A nanobody against a bacterial DUF2958 domain-containing protein

The starting design is a 125-residue nanobody (VHH) that meets its target, a bacterial DUF2958 domain-containing protein, mainly through the CDR2 and CDR3 loops. The structures and effects described here come from computer prediction, with no binding measured.

Target sequence: MGSQEECEDPILHVKFFTPDGGWTWYVVEGEPLPDRDYLFYGYVIGAEPEWGNFTLSELQSVRGKFNLPVERELWFEPTPFSVIEKRGY

Starting design: QVQLVESGGGVVQPGRSLRLSCAASGSTLDNYLMGWYRQAPGKQRELVASIIVRIDRANYADSVKGRFTISRDNSKNTMYLQMNSLKPEDTAVYYCYALRLGSGSPPSPGPSRYWGQGTQVTVSS

Numbering is sequential along each chain and follows no antibody scheme. In CDR2, Ile52, Ile55 and Arg57 lie against the target's Thr55, Ser57 and Glu58, where a strand leads into a helix, and Arg54 forms a salt bridge with Glu58. The binder's Asn59 and neighboring framework hold the target's Pro34, Asp35 and Asp37. CDR3 runs along the target strand bearing Asn53. Each design below adds swaps to the baseline, the best binder up to that point.

The first design carries G102L and G110R in CDR3. Gly102 makes a backbone hydrogen bond with the target's Asn53, and Gly110 has no stable contact. In this variant, predicted recognition of the target is better, and it becomes the baseline. Leu102 keeps the bond and adds a side chain against the target's Val44, Glu50 and Gly52, while binder Ile55 reaches target Ser61. Arg110 remains unengaged, so covering more of the strand surface with leucine is the likelier cause.

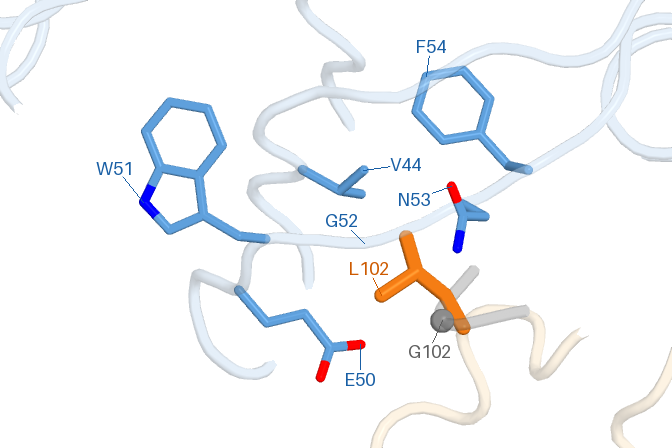
G102L beside target Val44, Glu50, Gly52 and Asn53, with the old side chain gray, the new one orange and target residues blue. Each close-up shows one of several predicted models, with close polar atoms joined by dashes; the text counts only contacts that most of the models share.

R54K and S103F replace the arginine paired with target Glu58 and a CDR3 serine that grazes target Glu50. Next to the baseline, this variant is predicted to bind worse. Phe103 settles against the target's Trp25, Phe54 and Glu58, but Lys54 finds no lasting partner. Lysine keeps the charge yet lacks arginine's forked hydrogen-bonding group, and the lost salt bridge may outweigh the new packing.

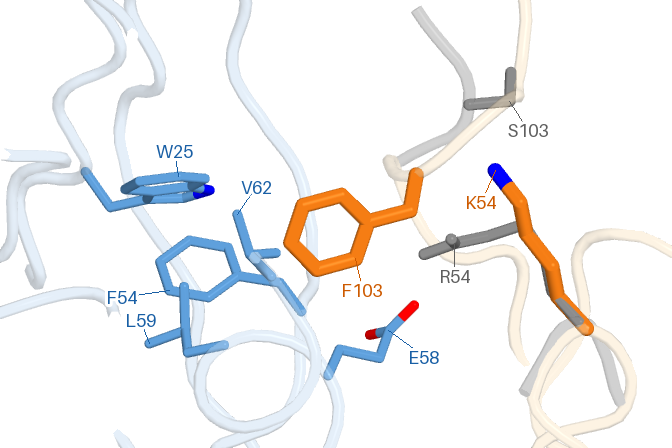
S103F and R54K with target Trp25, Phe54 and Glu58.

Next come N59R and G104D. Asn59 rests on the target's Pro34 and Asp35 and hydrogen bonds to Asp37, while the Gly104 backbone bonds to target Glu50. Predicted affinity is severely compromised, and no reliable arrangement of the complex emerges. Arginine may be too long for the asparagine's site, or aspartate may be repelled by Glu50.

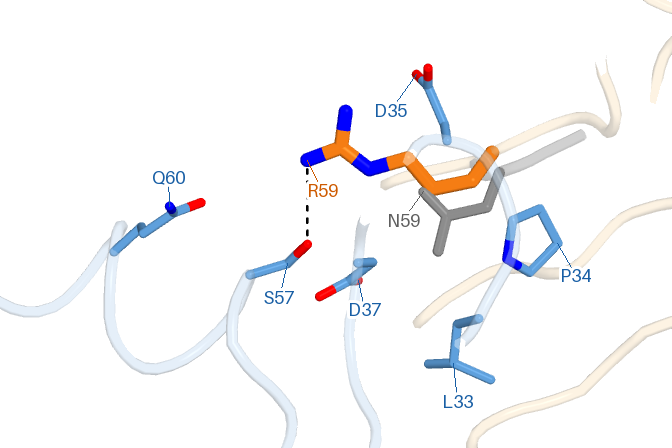
N59R with target Pro34, Asp35 and Asp37.

I52L and L101M alter an isoleucine touching target Thr55 and Glu58 and a leucine touching target Asn53. With these swaps, the complex is expected to form far less readily. Met101 extends to target Phe54, but Leu52 only brushes Glu58, and binder Ile55 slips off the helix. Although binder Arg57 gains polar contacts, moving the branch point of residue 52 may spoil the fit of CDR2.

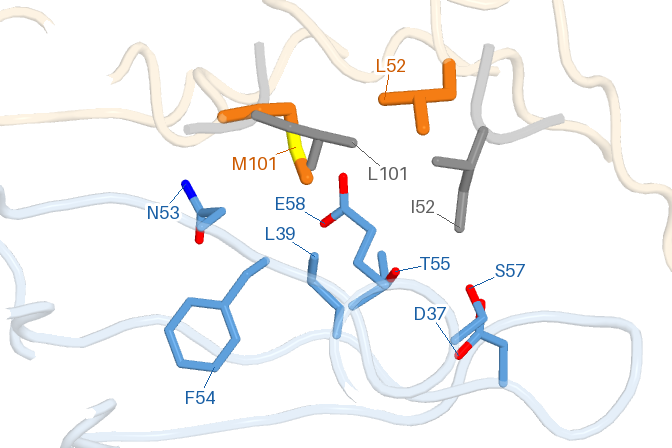
L101M and I52L with target Asn53, Phe54, Thr55 and Glu58.

I55Q and L101H change the residues lying against the target's helix (Ser57, Glu58, Ser61) and its Asn53, respectively. The prediction is a steep decline from the baseline, with no trustworthy placement of the binder. Both swaps put polar groups where hydrocarbon did the packing, a possible cost that cannot be assigned to either alone.

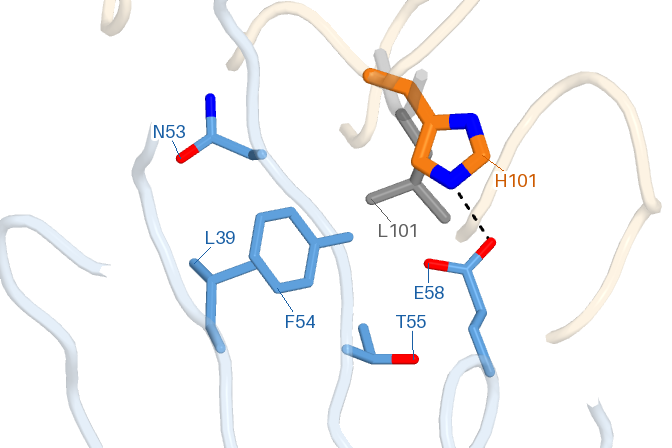
L101H with target Asn53, Thr55 and Glu58.

R57Y and P107Y replace an arginine resting on target Ser57 and a CDR3 proline at the fringe of target Glu50. Modelled recognition stays about intact, and the baseline stands. Tyr57 takes over the contact with Ser57, and Tyr107 has no persistent partner. A positive charge at binder position 57 therefore seems dispensable here.

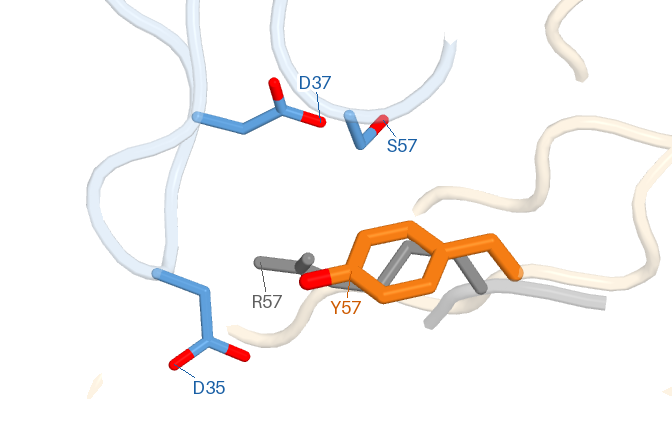
R57Y with target Asp35, Asp37 and Ser57.

The following design pairs I55H, at the helix contact, with L99Y, where CDR3 meets the target's Leu39 and Asn53. It is predicted to bind about as well as the baseline, which is retained. Tyr99 stays on Leu39 and hydrogen bonds to target Glu31, and binder Leu33 and Leu47 gain contacts around the target's Leu33. His55 only skims Glu58, and other CDR2 contacts lapse, so gains and losses may cancel.

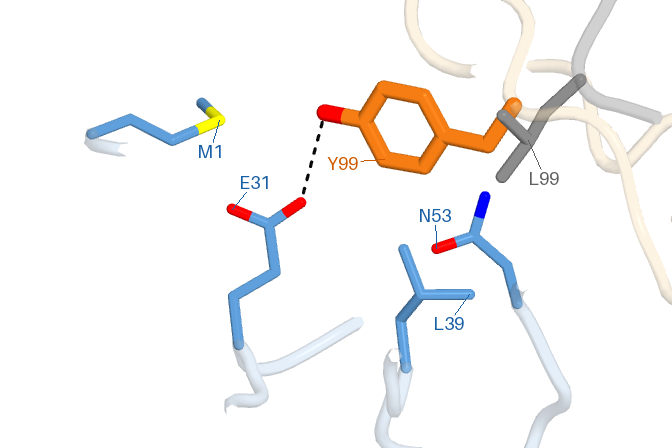
L99Y with target Glu31, Leu39 and Asn53.

I52A and I55D change both CDR2 isoleucines, which together cover the target's Thr55, Ser57, Glu58 and Ser61. Computed affinity is badly compromised, and the binder has no dependable position. Alanine removes most of one packing surface and aspartate brings negative charge near Glu58, either of which could unseat the loop.

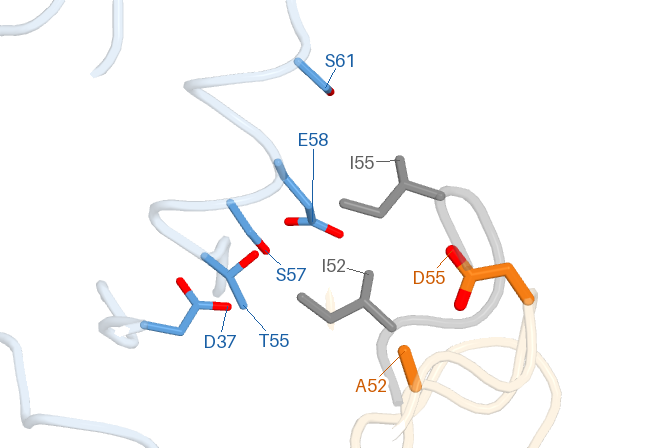
I52A and I55D with target Thr55, Ser57, Glu58 and Ser61.

A58T in CDR2 and S112A in CDR3 involve residues in marginal contact with target Asp35 and Asn53, respectively. The complex is predicted to form more readily, and both swaps enter the baseline. The new residues are just as peripheral as the old, so the contacts do not explain the gain.

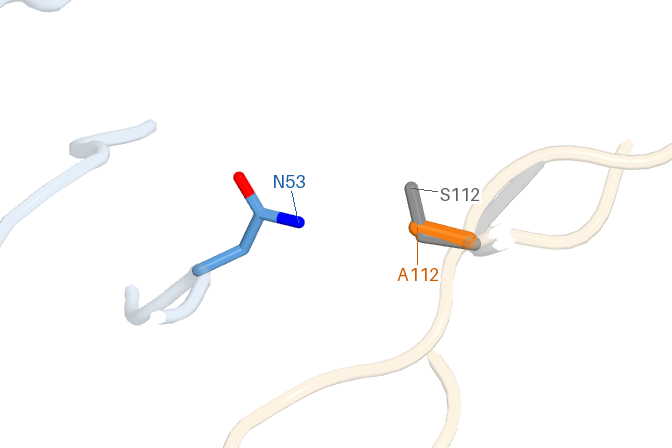
S112A with target Asn53.

S105P and P107R alter two CDR3 residues that only graze target Glu50. The prediction is a decline from the baseline. Pro105 stays marginal, and Arg107 forms no stable contact despite the acidic surface nearby. Relocating a proline may shift the loop's preferred shape, though the contacts offer no clear cause.

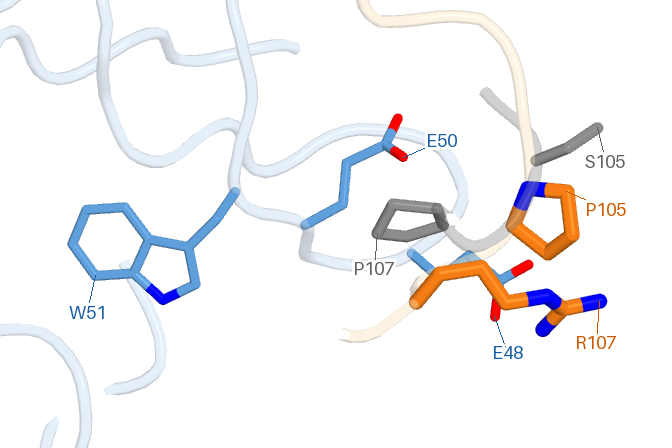
P107R and S105P with target Glu48, Glu50 and Trp51.

Another design combines R57N, L99D and P106V. Arg57 touches target Ser57 and now bonds to the backbone of target Asp35, Leu99 lies on target Leu39 and Asn53, and Pro106 skims target Glu50. Predicted recognition is much poorer, and no credible complex results. Burying a carboxylate against Leu39 is a plausible penalty, though the other swaps may contribute.

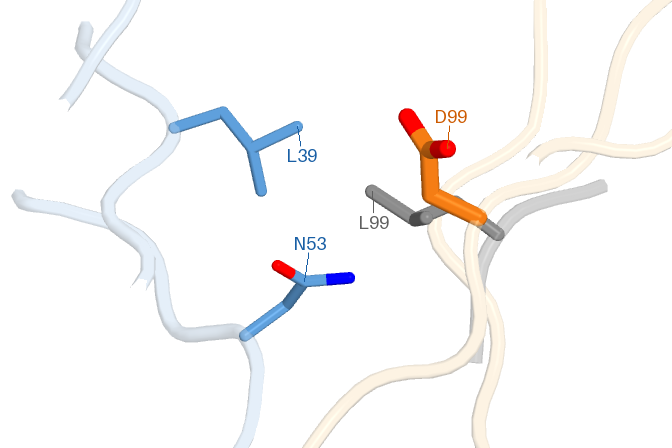
L99D with target Leu39 and Asn53.

L99N changes the same leucine, together with S105N at the edge of target Glu50. Next to the baseline, this variant is expected to bind far worse. Asn99 still meets target Leu39 and Asn53, and Asn105 remains peripheral, but the binder shifts. New contacts form with the target's Glu31, Leu33 and Asp37, while Ile52 loses its packing and Arg54 its salt bridge. A small polar amide may seat poorly against Leu39.

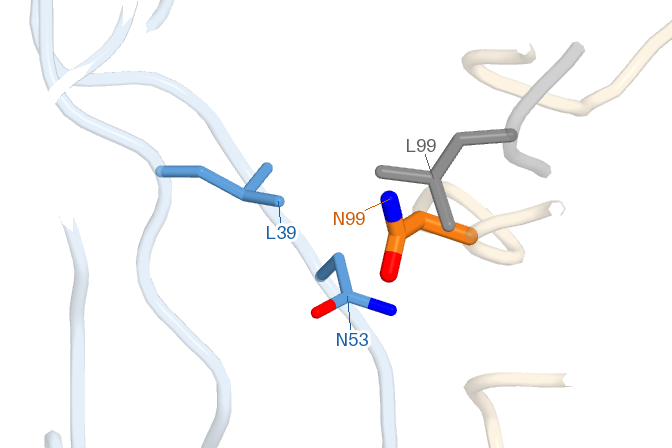
L99N with target Leu39 and Asn53.

L33Y, R54Y and L99T replace a CDR1 leucine lightly touching the target's Leu33 and Thr55, the partner of target Glu58, and the leucine on target Leu39 and Asn53. Predicted affinity is heavily compromised, with the binder's placement left uncertain. Tyrosine cannot make the salt bridge, and threonine brings a hydroxyl to a nonpolar contact, so there is more than one possible cause.

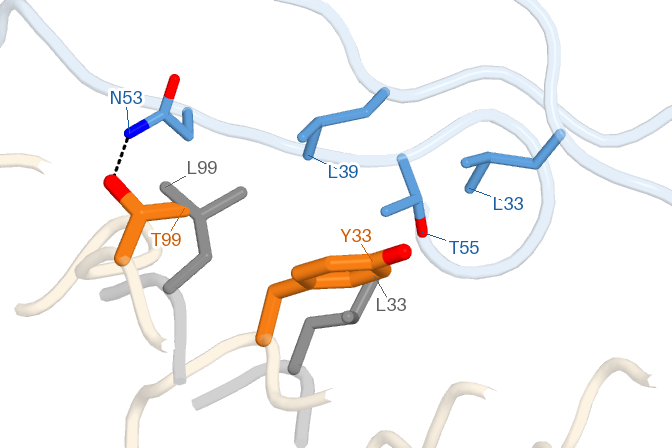
L99T and L33Y with target Leu33, Leu39, Asn53 and Thr55.

I52W, R100M and L101W come next. Ile52 contacts target Thr55 and Glu58, while the Arg100 backbone and the Leu101 side chain engage target Asn53. The complex is predicted to form far less readily and takes no convincing shape. Two bulky indole rings may overcrowd the center of the interface.

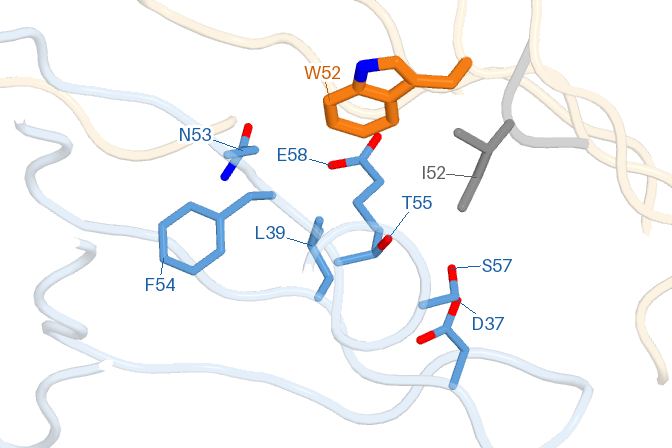
I52W with target Asn53, Thr55 and Glu58.

I52T, L99V and P106E act at the binder's contacts with target Thr55 and Glu58, with Leu39 and Asn53, and at the margin of Glu50, respectively. The prediction is an improvement over the baseline, and all three are carried forward. Thr52 keeps Glu58, Val99 keeps both partners, and Glu106 stays peripheral. Binder Leu33 now lies against the target's Leu33 and Leu39, and binder Leu101 reaches Thr55. The smaller, beta-branched side chains may let their neighbors settle closer, although no swap is tested alone.

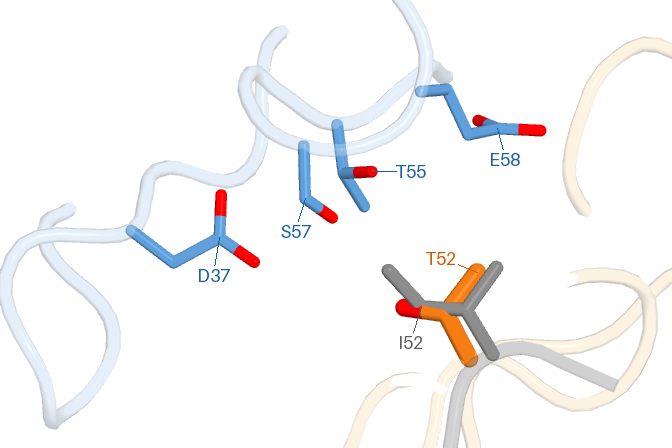
I52T with target Thr55, Ser57 and Glu58.

In the design with T52S, R100T and S108Y, the outgoing Thr52 touches target Glu58, Arg100 bonds through its backbone to target Asn53, and Ser108 now hydrogen bonds to target Glu50. Modelled recognition is far poorer. Ser52 hydrogen bonds to Glu58 and Thr100 keeps the backbone bond, but Tyr108 leaves Glu50 to brush the target's Glu6, Cys7 and Glu8. Binder prolines 107 and 111 move against target Tyr41, and Val99 loses its partners. Losing the serine anchor may have let CDR3 rearrange.

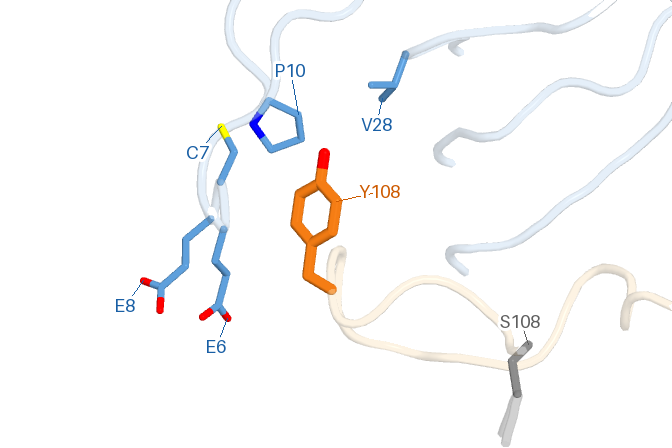
S108Y with target Glu6, Cys7 and Glu8, the old binder being laid onto the new pose.

L102Y and G104I replace the leucine covering the target's Val44, Glu50, Trp51 and Gly52 and a glycine that skims Glu50. This variant is predicted to bind worse than the baseline. Both new side chains reach target Trp23, and the backbone bond to Asn53 survives, but Tyr102 gives up Trp51 and Gly52. A flat ring may fit this strand less closely than leucine.

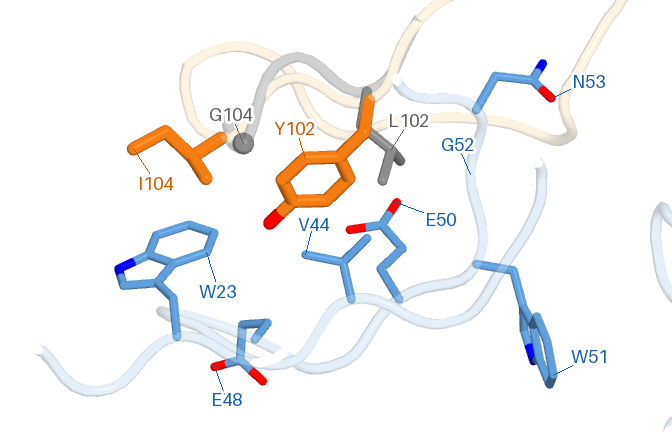
L102Y and G104I with target Trp23, Val44, Glu50, Trp51 and Gly52.

T58S and L102W change a threonine grazing target Asp35 and the same strand-covering leucine. Predicted affinity is compromised. Ser58 remains marginal, while Trp102 keeps the backbone bond and adds a hydrogen bond to target Glu50 but loses Trp51. Binder Arg57 also releases the Asp35 backbone. An aromatic ring again seems to suit position 102 less well, though the loss could come from T58S.

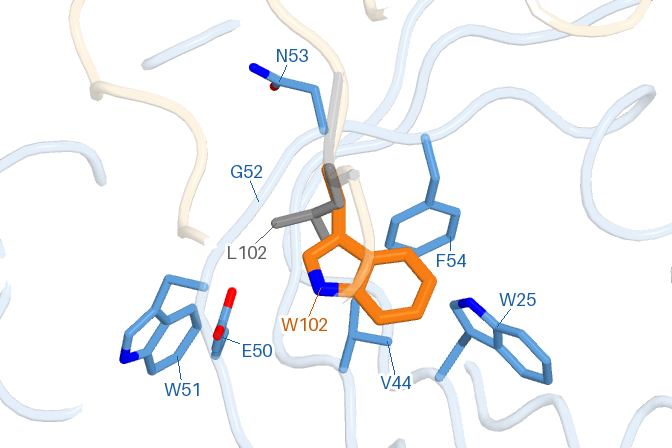
L102W with target Val44, Glu50, Trp51 and Gly52.

The best design overall carries I52T, A58T, L99V, G102L, P106E, G110R and S112A. It is predicted to bind far better than the starting design, and its interface is modelled with confidence.

Final design: QVQLVESGGGVVQPGRSLRLSCAASGSTLDNYLMGWYRQAPGKQRELVASITVRIDRTNYADSVKGRFTISRDNSKNTMYLQMNSLKPEDTAVYYCYAVRLLSGSEPSPRPARYWGQGTQVTVSS

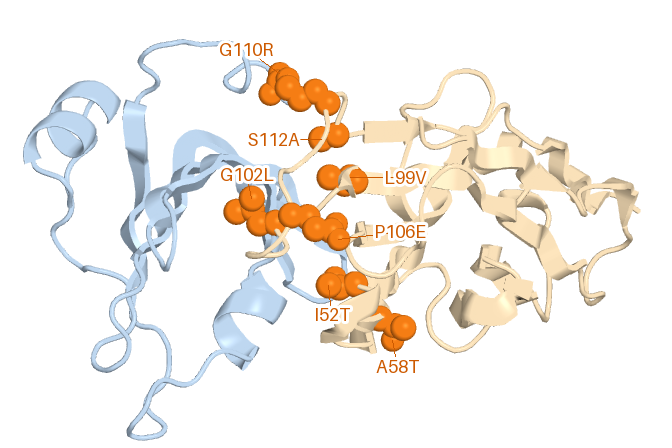
The whole final complex, with the target pale blue, the binder pale orange and side chains that differ from the start as orange spheres.

The predictions favor a binder that holds the target's Asn53 strand and the adjoining helix together. On the strand, they favor backbone hydrogen bonds from binder positions 100 and 102, leucine at 101, and leucine over glycine or an aromatic ring at 102. Position 99 suits a nonpolar side chain against target Leu39, with valine in the best design and tyrosine tolerated. At the helix, the preference is for beta-branched threonine or isoleucine at 52, arginine at 54 to pair with Glu58, and isoleucine at 55, where histidine is tolerated alongside Tyr99.

Around this core, the favored design keeps Asn59, Tyr60 and Lys65 on the target's Pro34 to Asp37 segment, Ser108 on target Glu50, and Arg113 paired with target Glu31. The predictions disfavor designs with small polar or acidic residues at 99, glutamine or aspartate at 55, replacements for Arg54 or Leu101, or tryptophan at 52. Because the swaps came in groups, these preferences are inferences, but they point toward compact side chains that preserve the existing polar anchors.